How does a protein grip a surface where greasy and polar groups sit side by side? That is the problem posed by our target, a MoaF-like domain-containing protein from Brevibacillus. Its strands and loops mix isoleucines and aromatic rings with histidines and glutamates, and any polar group that a binder covers gives up water and needs a new partner. Every structure and binding effect here is inferred by computation, and none is observed in an experiment.

The target sequence is: MHPDFQYVQYSHPLPIYAGRTFRYDYDDGNVFIIHFFDATHRHDEGIAGPHKGFNGYYTFNYVEIDPCVYFMYWLEEVYTVSQVADFNRMLVYTHYTYDEQGVRKSLFHSGTITELY

The binder is a nanobody, which starts as: QVQLVESGGGLVQAGGSLRLSCAASGRTSDLGAVGWFRQAQGKEREFVATIILITGFTYYTNSVKGRFTISRDDATNTVYLQMNSLKPEDTAIYYCAARRYRPGRYVNTEDGYDYWGQGTQVTVSS

This is the structural model for those sequences.
Amino acid sequence: MHPDFQYVQYSHPLPIYAGRTFRYDYDDGNVFIIHFFDATHRHDEGIAGPHKGFNGYYTFNYVEIDPCVYFMYWLEEVYTVSQVADFNRMLVYTHYTYDEQGVRKSLFHSGTITELY
Amino acid sequence: QVQLVESGGGLVQAGGSLRLSCAASGRTSDLGAVGWFRQAQGKEREFVATIILITGFTYYTNSVKGRFTISRDDATNTVYLQMNSLKPEDTAIYYCAARRYRPGRYVNTEDGYDYWGQGTQVTVSS
Repeated sequence: MHPDFQYVQYSHPLPIYAGRTFRYDYDDGNVFIIHFFDATHRHDEGIAGPHKGFNGYYTFNYVEIDPCVYFMYWLEEVYTVSQVADFNRMLVYTHYTYDEQGVRKSLFHSGTITELY
Repeated sequence: QVQLVESGGGLVQAGGSLRLSCAASGRTSDLGAVGWFRQAQGKEREFVATIILITGFTYYTNSVKGRFTISRDDATNTVYLQMNSLKPEDTAIYYCAARRYRPGRYVNTEDGYDYWGQGTQVTVSS
């Protein structure tokens, strides 16, 4: 008679982006390189467009809203950022809010995702 | 803390080349970028070049594009600035600067850099 085996291993698999690098080409001409260190840490780098040369390291939150589709959100010094990254369709949708001279502003742009190796 | 030590400055004829080195020591694992600024006599310090350590992407001020190349050696925590086709206008004190991983700044502004070397003189004679 063999003992019972129990699989009591509940782990959230790492999101598919963890440890990987992507290029986001936005519809407004902005191009960003995003390196995901793990599930919640990223480095964002502007390489073309109005934000060329911008570099930021962020801790972000995420919710997997459909398989391989992530709602991501975090704070930057000036911006509150909400973003959907769809790694099935390779599309990104980003909304920023910020204050300019006491007036709340918002901006939206969307684009395509390409993985970099 | 991080310490930056520049070397490789000196006097060179116009059209010549120099390679500057910036050796980083201390808590270097937190660094996200290393770059170079320069200050000519009587002028404000200006951005020259930066390399982003996680991606390897490089950024240059327009006046040095095609002539200067920034590179790194991760094994020695050293960043190099290869300066070719030097002009008298490149004469300046060159400062190494380093930036921690932190909320965003543009690579071409001094306020984006947390650590600075003491500078090395580059003089280009005509």

Numbering runs sequentially along each chain, with no antibody scheme. At the start, the binder's CDR2 loop gathers around target E45, while CDR3 makes backbone hydrogen bonds with target G53, N55 and Y57. Each design carries one or more binder substitutions and is compared with the parent sequence, the best so far.

We begin in CDR3 with Y106F, which gives a much poorer predicted binder. The tyrosine hydrogen-bonds to target H51 and lies against the stretch from H51 to F54. Phenylalanine keeps the ring but lacks the hydroxyl, which may matter beside the histidine, though the design has no reliable pose in which to check.

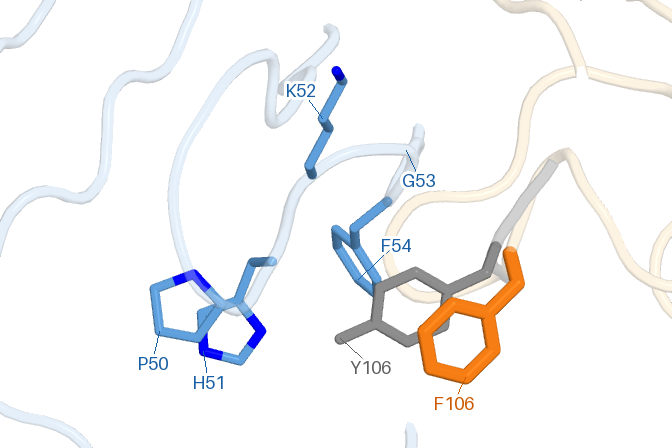
Y106F is laid onto the earlier pose beside target P50 to F54, with the old side chain gray, the new one orange and target residues blue. These views use one predicted model apiece and draw its polar contacts as dashes; the text goes by what most predictions agree on, which may be fewer bonds.

Y106I is also a large predicted loss. Isoleucine offers neither a polar group for target H51 nor a flat face for the neighboring residues. The model cannot place this binder with confidence, so that explanation is an inference.

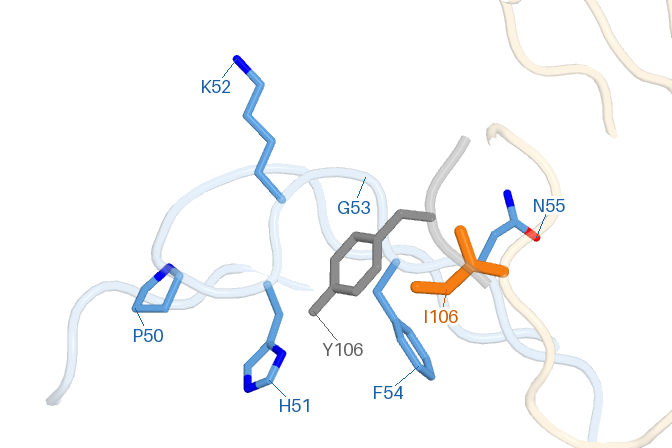
Y106I is shown with target P50 through N55.

Next come I52T and F57Y in CDR2, and together they are computed to be favorable. Binder I52 rests against target E45 and N55; threonine gives up N55 but hydrogen-bonds to E45, plausibly a better match for a carboxylate. Binder F57 touches target I33, E45 and I47, whereas tyrosine keeps only I47, and binder T55 picks up I33. We cannot divide the credit, and both substitutions enter the parent sequence.

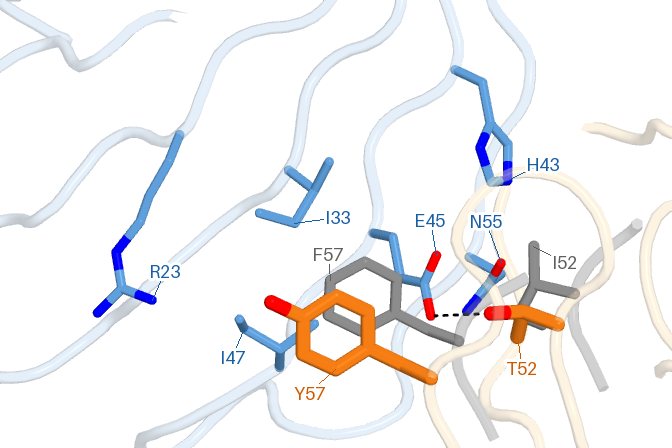
I52T and F57Y are shown with target I33, H43, E45, I47 and N55.

T52Q is expected to hurt badly. The threonine both touches and hydrogen-bonds to target E45, and with glutamine no dependable pose emerges. Glutamine can donate hydrogen bonds too, but it is longer than threonine or isoleucine, so this spot probably needs a compact side chain.

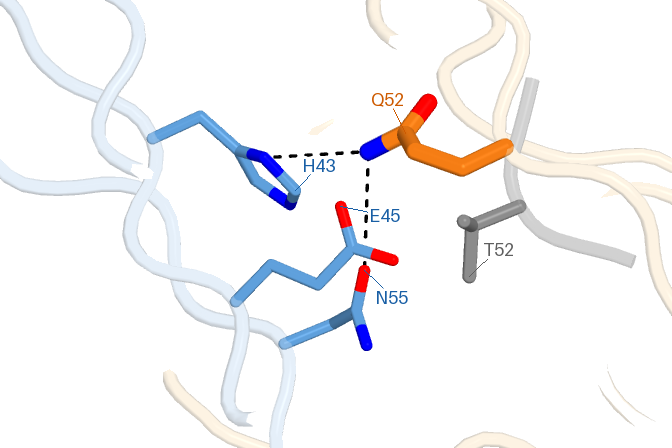
T52Q appears beside target H43, E45 and N55.

Y101L, in CDR3, makes a better predicted binder. In the parent sequence the tyrosine leans on target F37 and Y57, while leucine touches only Y57. A smaller hydrophobic group may settle more easily here, but the contacts alone do not explain the gain. The leucine is carried forward.

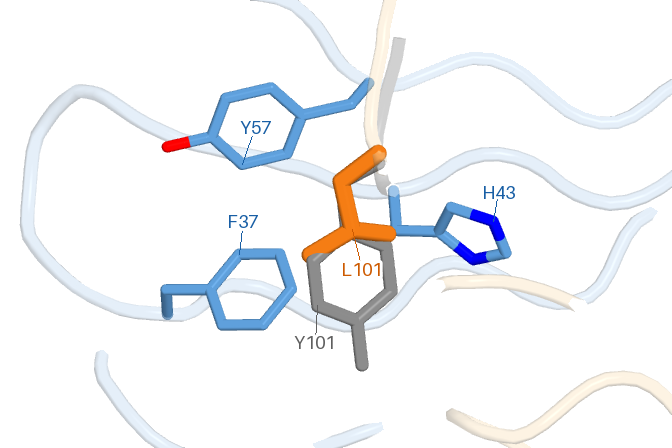
Y101L is shown with target F37, H43 and Y57.

Combining Y57N with G104M is computed to be strongly unfavorable. Binder Y57 covers target I47, and the backbone of binder G104 hydrogen-bonds to target Y58 and E77. Asparagine is a poor cover for a hydrocarbon, and methionine could crowd a close backbone approach. With no trustworthy pose, either could be responsible.

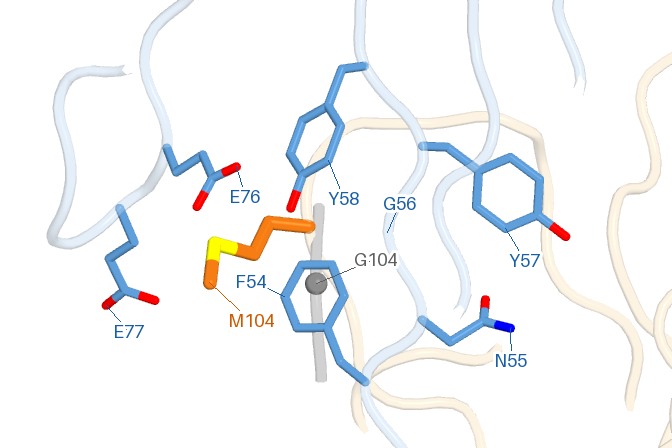
G104M is shown among target F54 to Y58, E76 and E77.

R105F with Y106Q is a predicted loss. Binder position 105 keeps its backbone hydrogen bond to target N55, but phenylalanine cannot form the arginine's salt bridge to target E77. Glutamine at 106 touches only target F54, giving up G53 and the hydrogen bond to H51. A charge pair and a broad ring disappear together, so their costs cannot be separated.

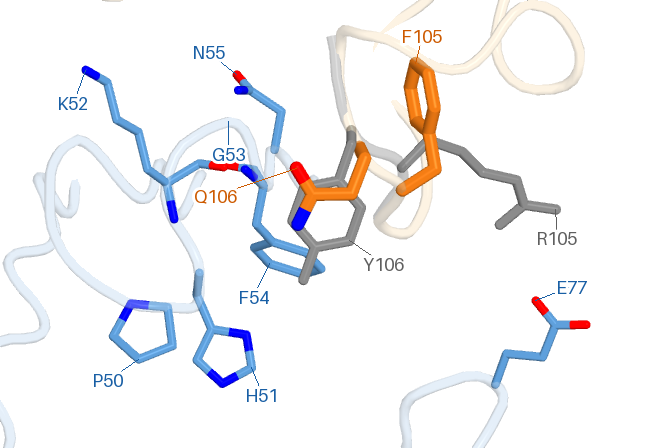
R105F and Y106Q are shown with target P50 to N55 and E77.

Back in CDR2, T55L yields a far poorer predicted binder. Threonine does two jobs, touching target I33 and hydrogen-bonding to target E45. Leucine could suit the isoleucine, but it is bulkier and offers the carboxylate no donor. That is a likely reason, although the new pose is too uncertain to confirm it.

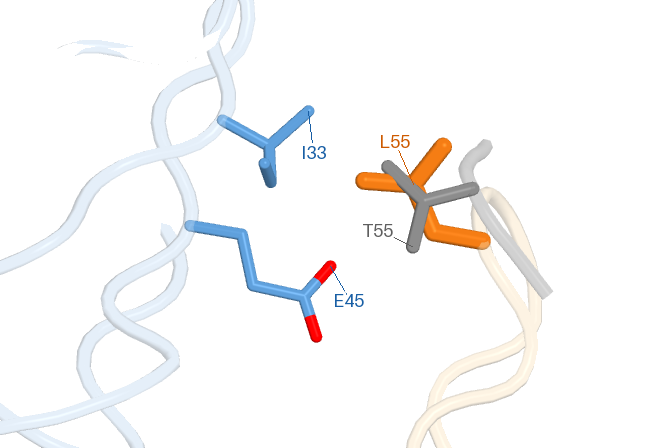
T55L sits beside target I33 and E45.

L101V and P103V together bring a large predicted loss, with no convincing pose. Binder L101 lies against target Y57, which the shorter valine may struggle to reach. Binder P103 only grazes target N55 to Y58 and E77, but proline restricts the backbone and may help shape CDR3. Either substitution could be the costly one.

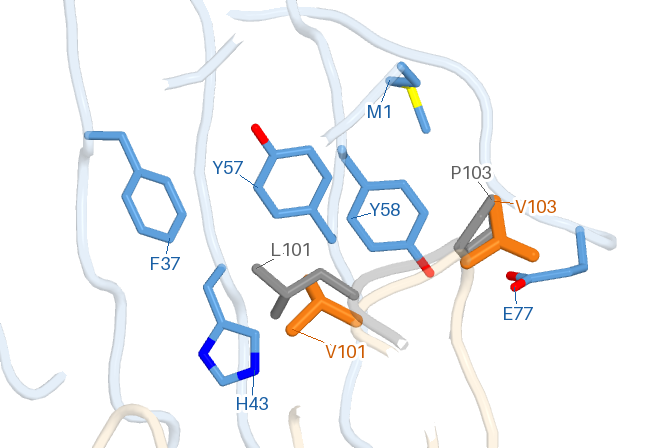
L101V and P103V are shown with target F37, H43, Y57, Y58 and E77.

The pair I54S and L101Y is expected to hurt severely, and it too leaves the binder's placement unresolved. Binder I54 nestles against target H35, F37 and H43, rings that a small, polar serine would cover poorly. L101Y reverses an earlier predicted gain at target Y57. Since earlier designs do dock with that tyrosine, suspicion falls on the serine, though it is not tested alone.

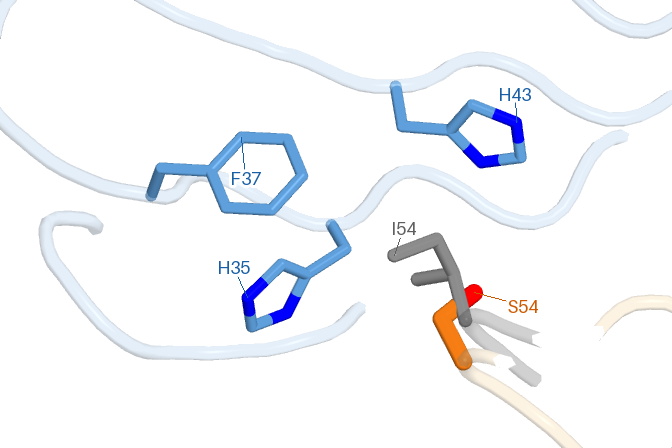
I54S is laid onto the earlier pose beside target H35, F37 and H43.

Now Y106F returns in the current parent sequence and is computed to be unfavorable, though less so than before. This time we can see the ring lying along target H51 to F54, even adding a contact with K52, while the hydrogen bond to H51 is gone. With the packing preserved, the hydroxyl appears to contribute something that a bare phenyl ring cannot.

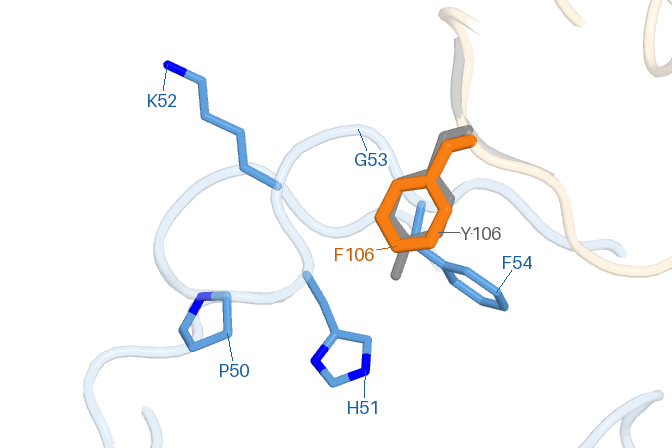
Y106F is shown against target P50 to F54.

Y59W, in CDR2, is a poorer predicted binder. The tyrosine hydrogen-bonds to target E45 and touches E45, K52 and G53. Tryptophan keeps all of that and reaches target G46 and I47 as well, so lost contacts cannot account for the result. Perhaps the larger ring fits with some strain.

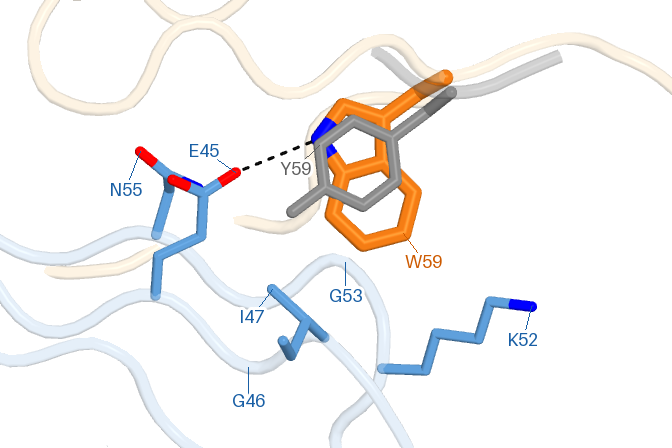
Y59W is shown with target E45 to I47, K52, G53 and N55.

At the same position, Y59G is a large predicted loss. Glycine makes no lasting contact with the target, so the hydrogen bond to E45 and the ring's packing both vanish. Binder L101 now touches target H43 and binder V107 touches target N55, evidently without making up the difference. Of the three residues tried, tyrosine seems best sized for this space.

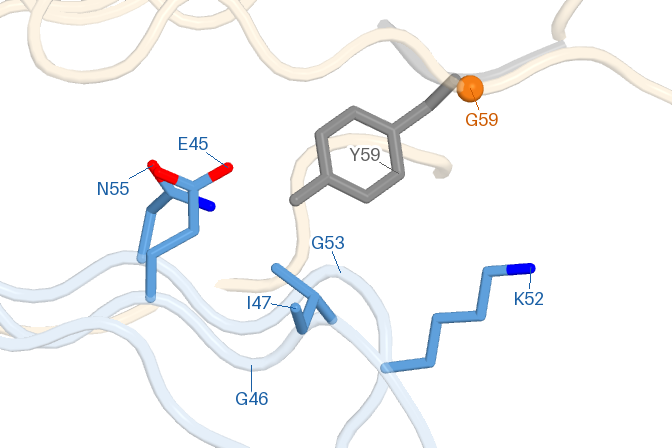
Y59G appears with target E45 to I47, K52, G53 and N55.

L101G with G104M is computed to be very unfavorable. The first removes the side chain that meets target Y57, and the second adds bulk where the binder's backbone meets target Y58 and E77. No credible pose results. Both designs containing G104M fare badly, which is suggestive, but each carries another substitution.

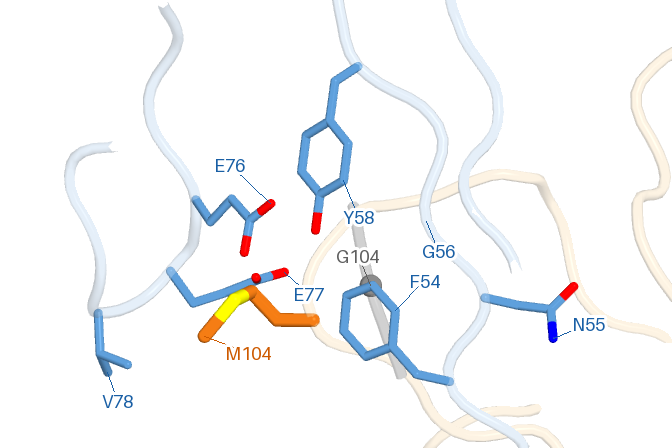
G104M is laid onto the earlier pose near target F54 to G56, Y58 and E76 to V78.

G32D together with R102G produces a large predicted gain. In CDR1, binder G32 has no steady partner, and aspartate there hydrogen-bonds to target H43. Glycine at 102 keeps the backbone hydrogen bond to target Y57, which needs no arginine side chain. Binder P103 now rests on target E77, while binder R105 loses its salt bridge to that residue. The new hydrogen bond, a more pliable loop or both may be responsible, and the pair joins the parent sequence.

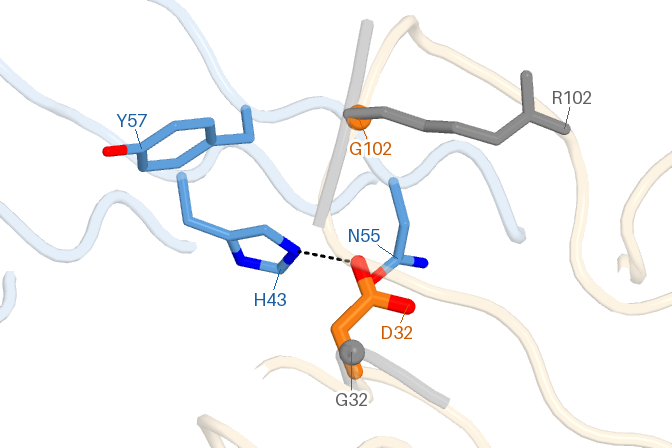
G32D and R102G are shown with target H43, N55 and Y57.

With R99M and T109D, we get a much poorer predicted binder and no settled pose. Binder R99 hydrogen-bonds to the backbone of target N55, a role that methionine's side chain cannot fill. Binder T109 has no persistent target contact, but a new charge there could disturb CDR3, so the arginine cannot take all the blame.

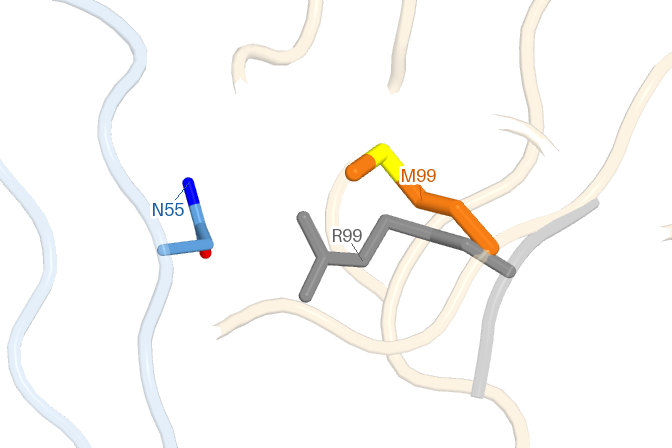
R99M is laid onto the earlier pose next to target N55.

Y106W leaves predicted binding essentially unchanged. Tryptophan covers target H51 to F54 as tyrosine does, but without the hydrogen bond to H51. Binder D32 adds packing against target H43, while binder P103 loses target E77 and binder G104 loses its hydrogen bonds to target Y58 and E77. The H51 bond is therefore dispensable here, perhaps because a broader ring compensates in a way phenylalanine's does not. The parent sequence keeps its tyrosine.

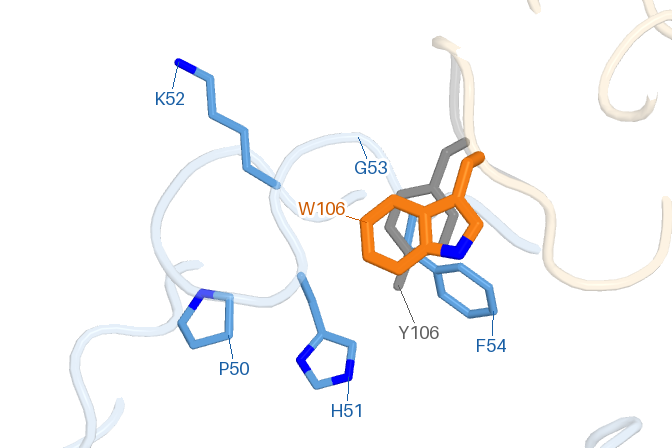
Y106W is shown against target P50 to F54.

The best design overall carries G32D, I52T, F57Y, Y101L and R102G. It is a far better predicted binder than the start, with a confidently modelled interface.

Its sequence is: QVQLVESGGGLVQAGGSLRLSCAASGRTSDLDAVGWFRQAQGKEREFVATITLITGYTYYTNSVKGRFTISRDDATNTVYLQMNSLKPEDTAIYYCAARRLGPGRYVNTEDGYDYWGQGTQVTVSS

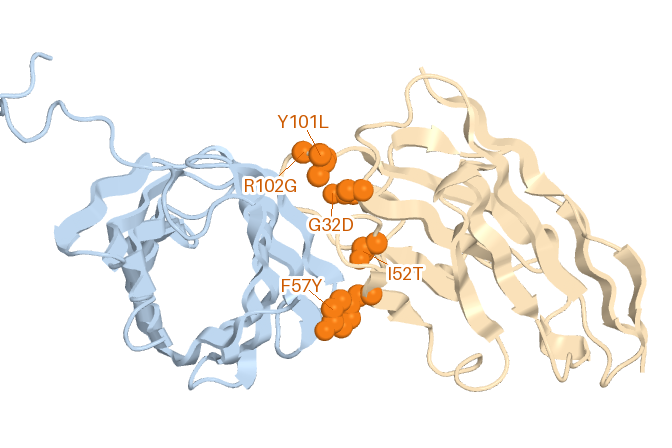
The final complex has the target in pale blue, the binder in pale orange and the side chains that differ from the start as orange spheres.

So what does this target want? The predictions favor surrounding target E45 with hydroxyls, from compact threonines at binder 52 and 55 and a tyrosine at 59. They favor hydrophobic cover nearby: binder I54 on target H35, F37 and H43, binder Y57 on target I47, and binder L101 on target Y57. Binder 106 does best with tyrosine or tryptophan along target H51 to F54. Aspartate at binder 32, facing target H43, is favored in combination with glycine at 102.

Much of the remaining modelled interface involves backbone, with binder G102, R105 and V107 pairing with target Y57, N55 and G53, and the salt bridge to target E77 is not required. Binder R99, P103 and G104 look worth keeping, although each is changed only as part of a pair, as are I54 and Y57. The predictions argue against longer side chains at 52 and 55, tryptophan or glycine at 59, and phenylalanine or isoleucine at 106. Throughout, they reward a side chain's size and chemical match more reliably than the number of residues it touches.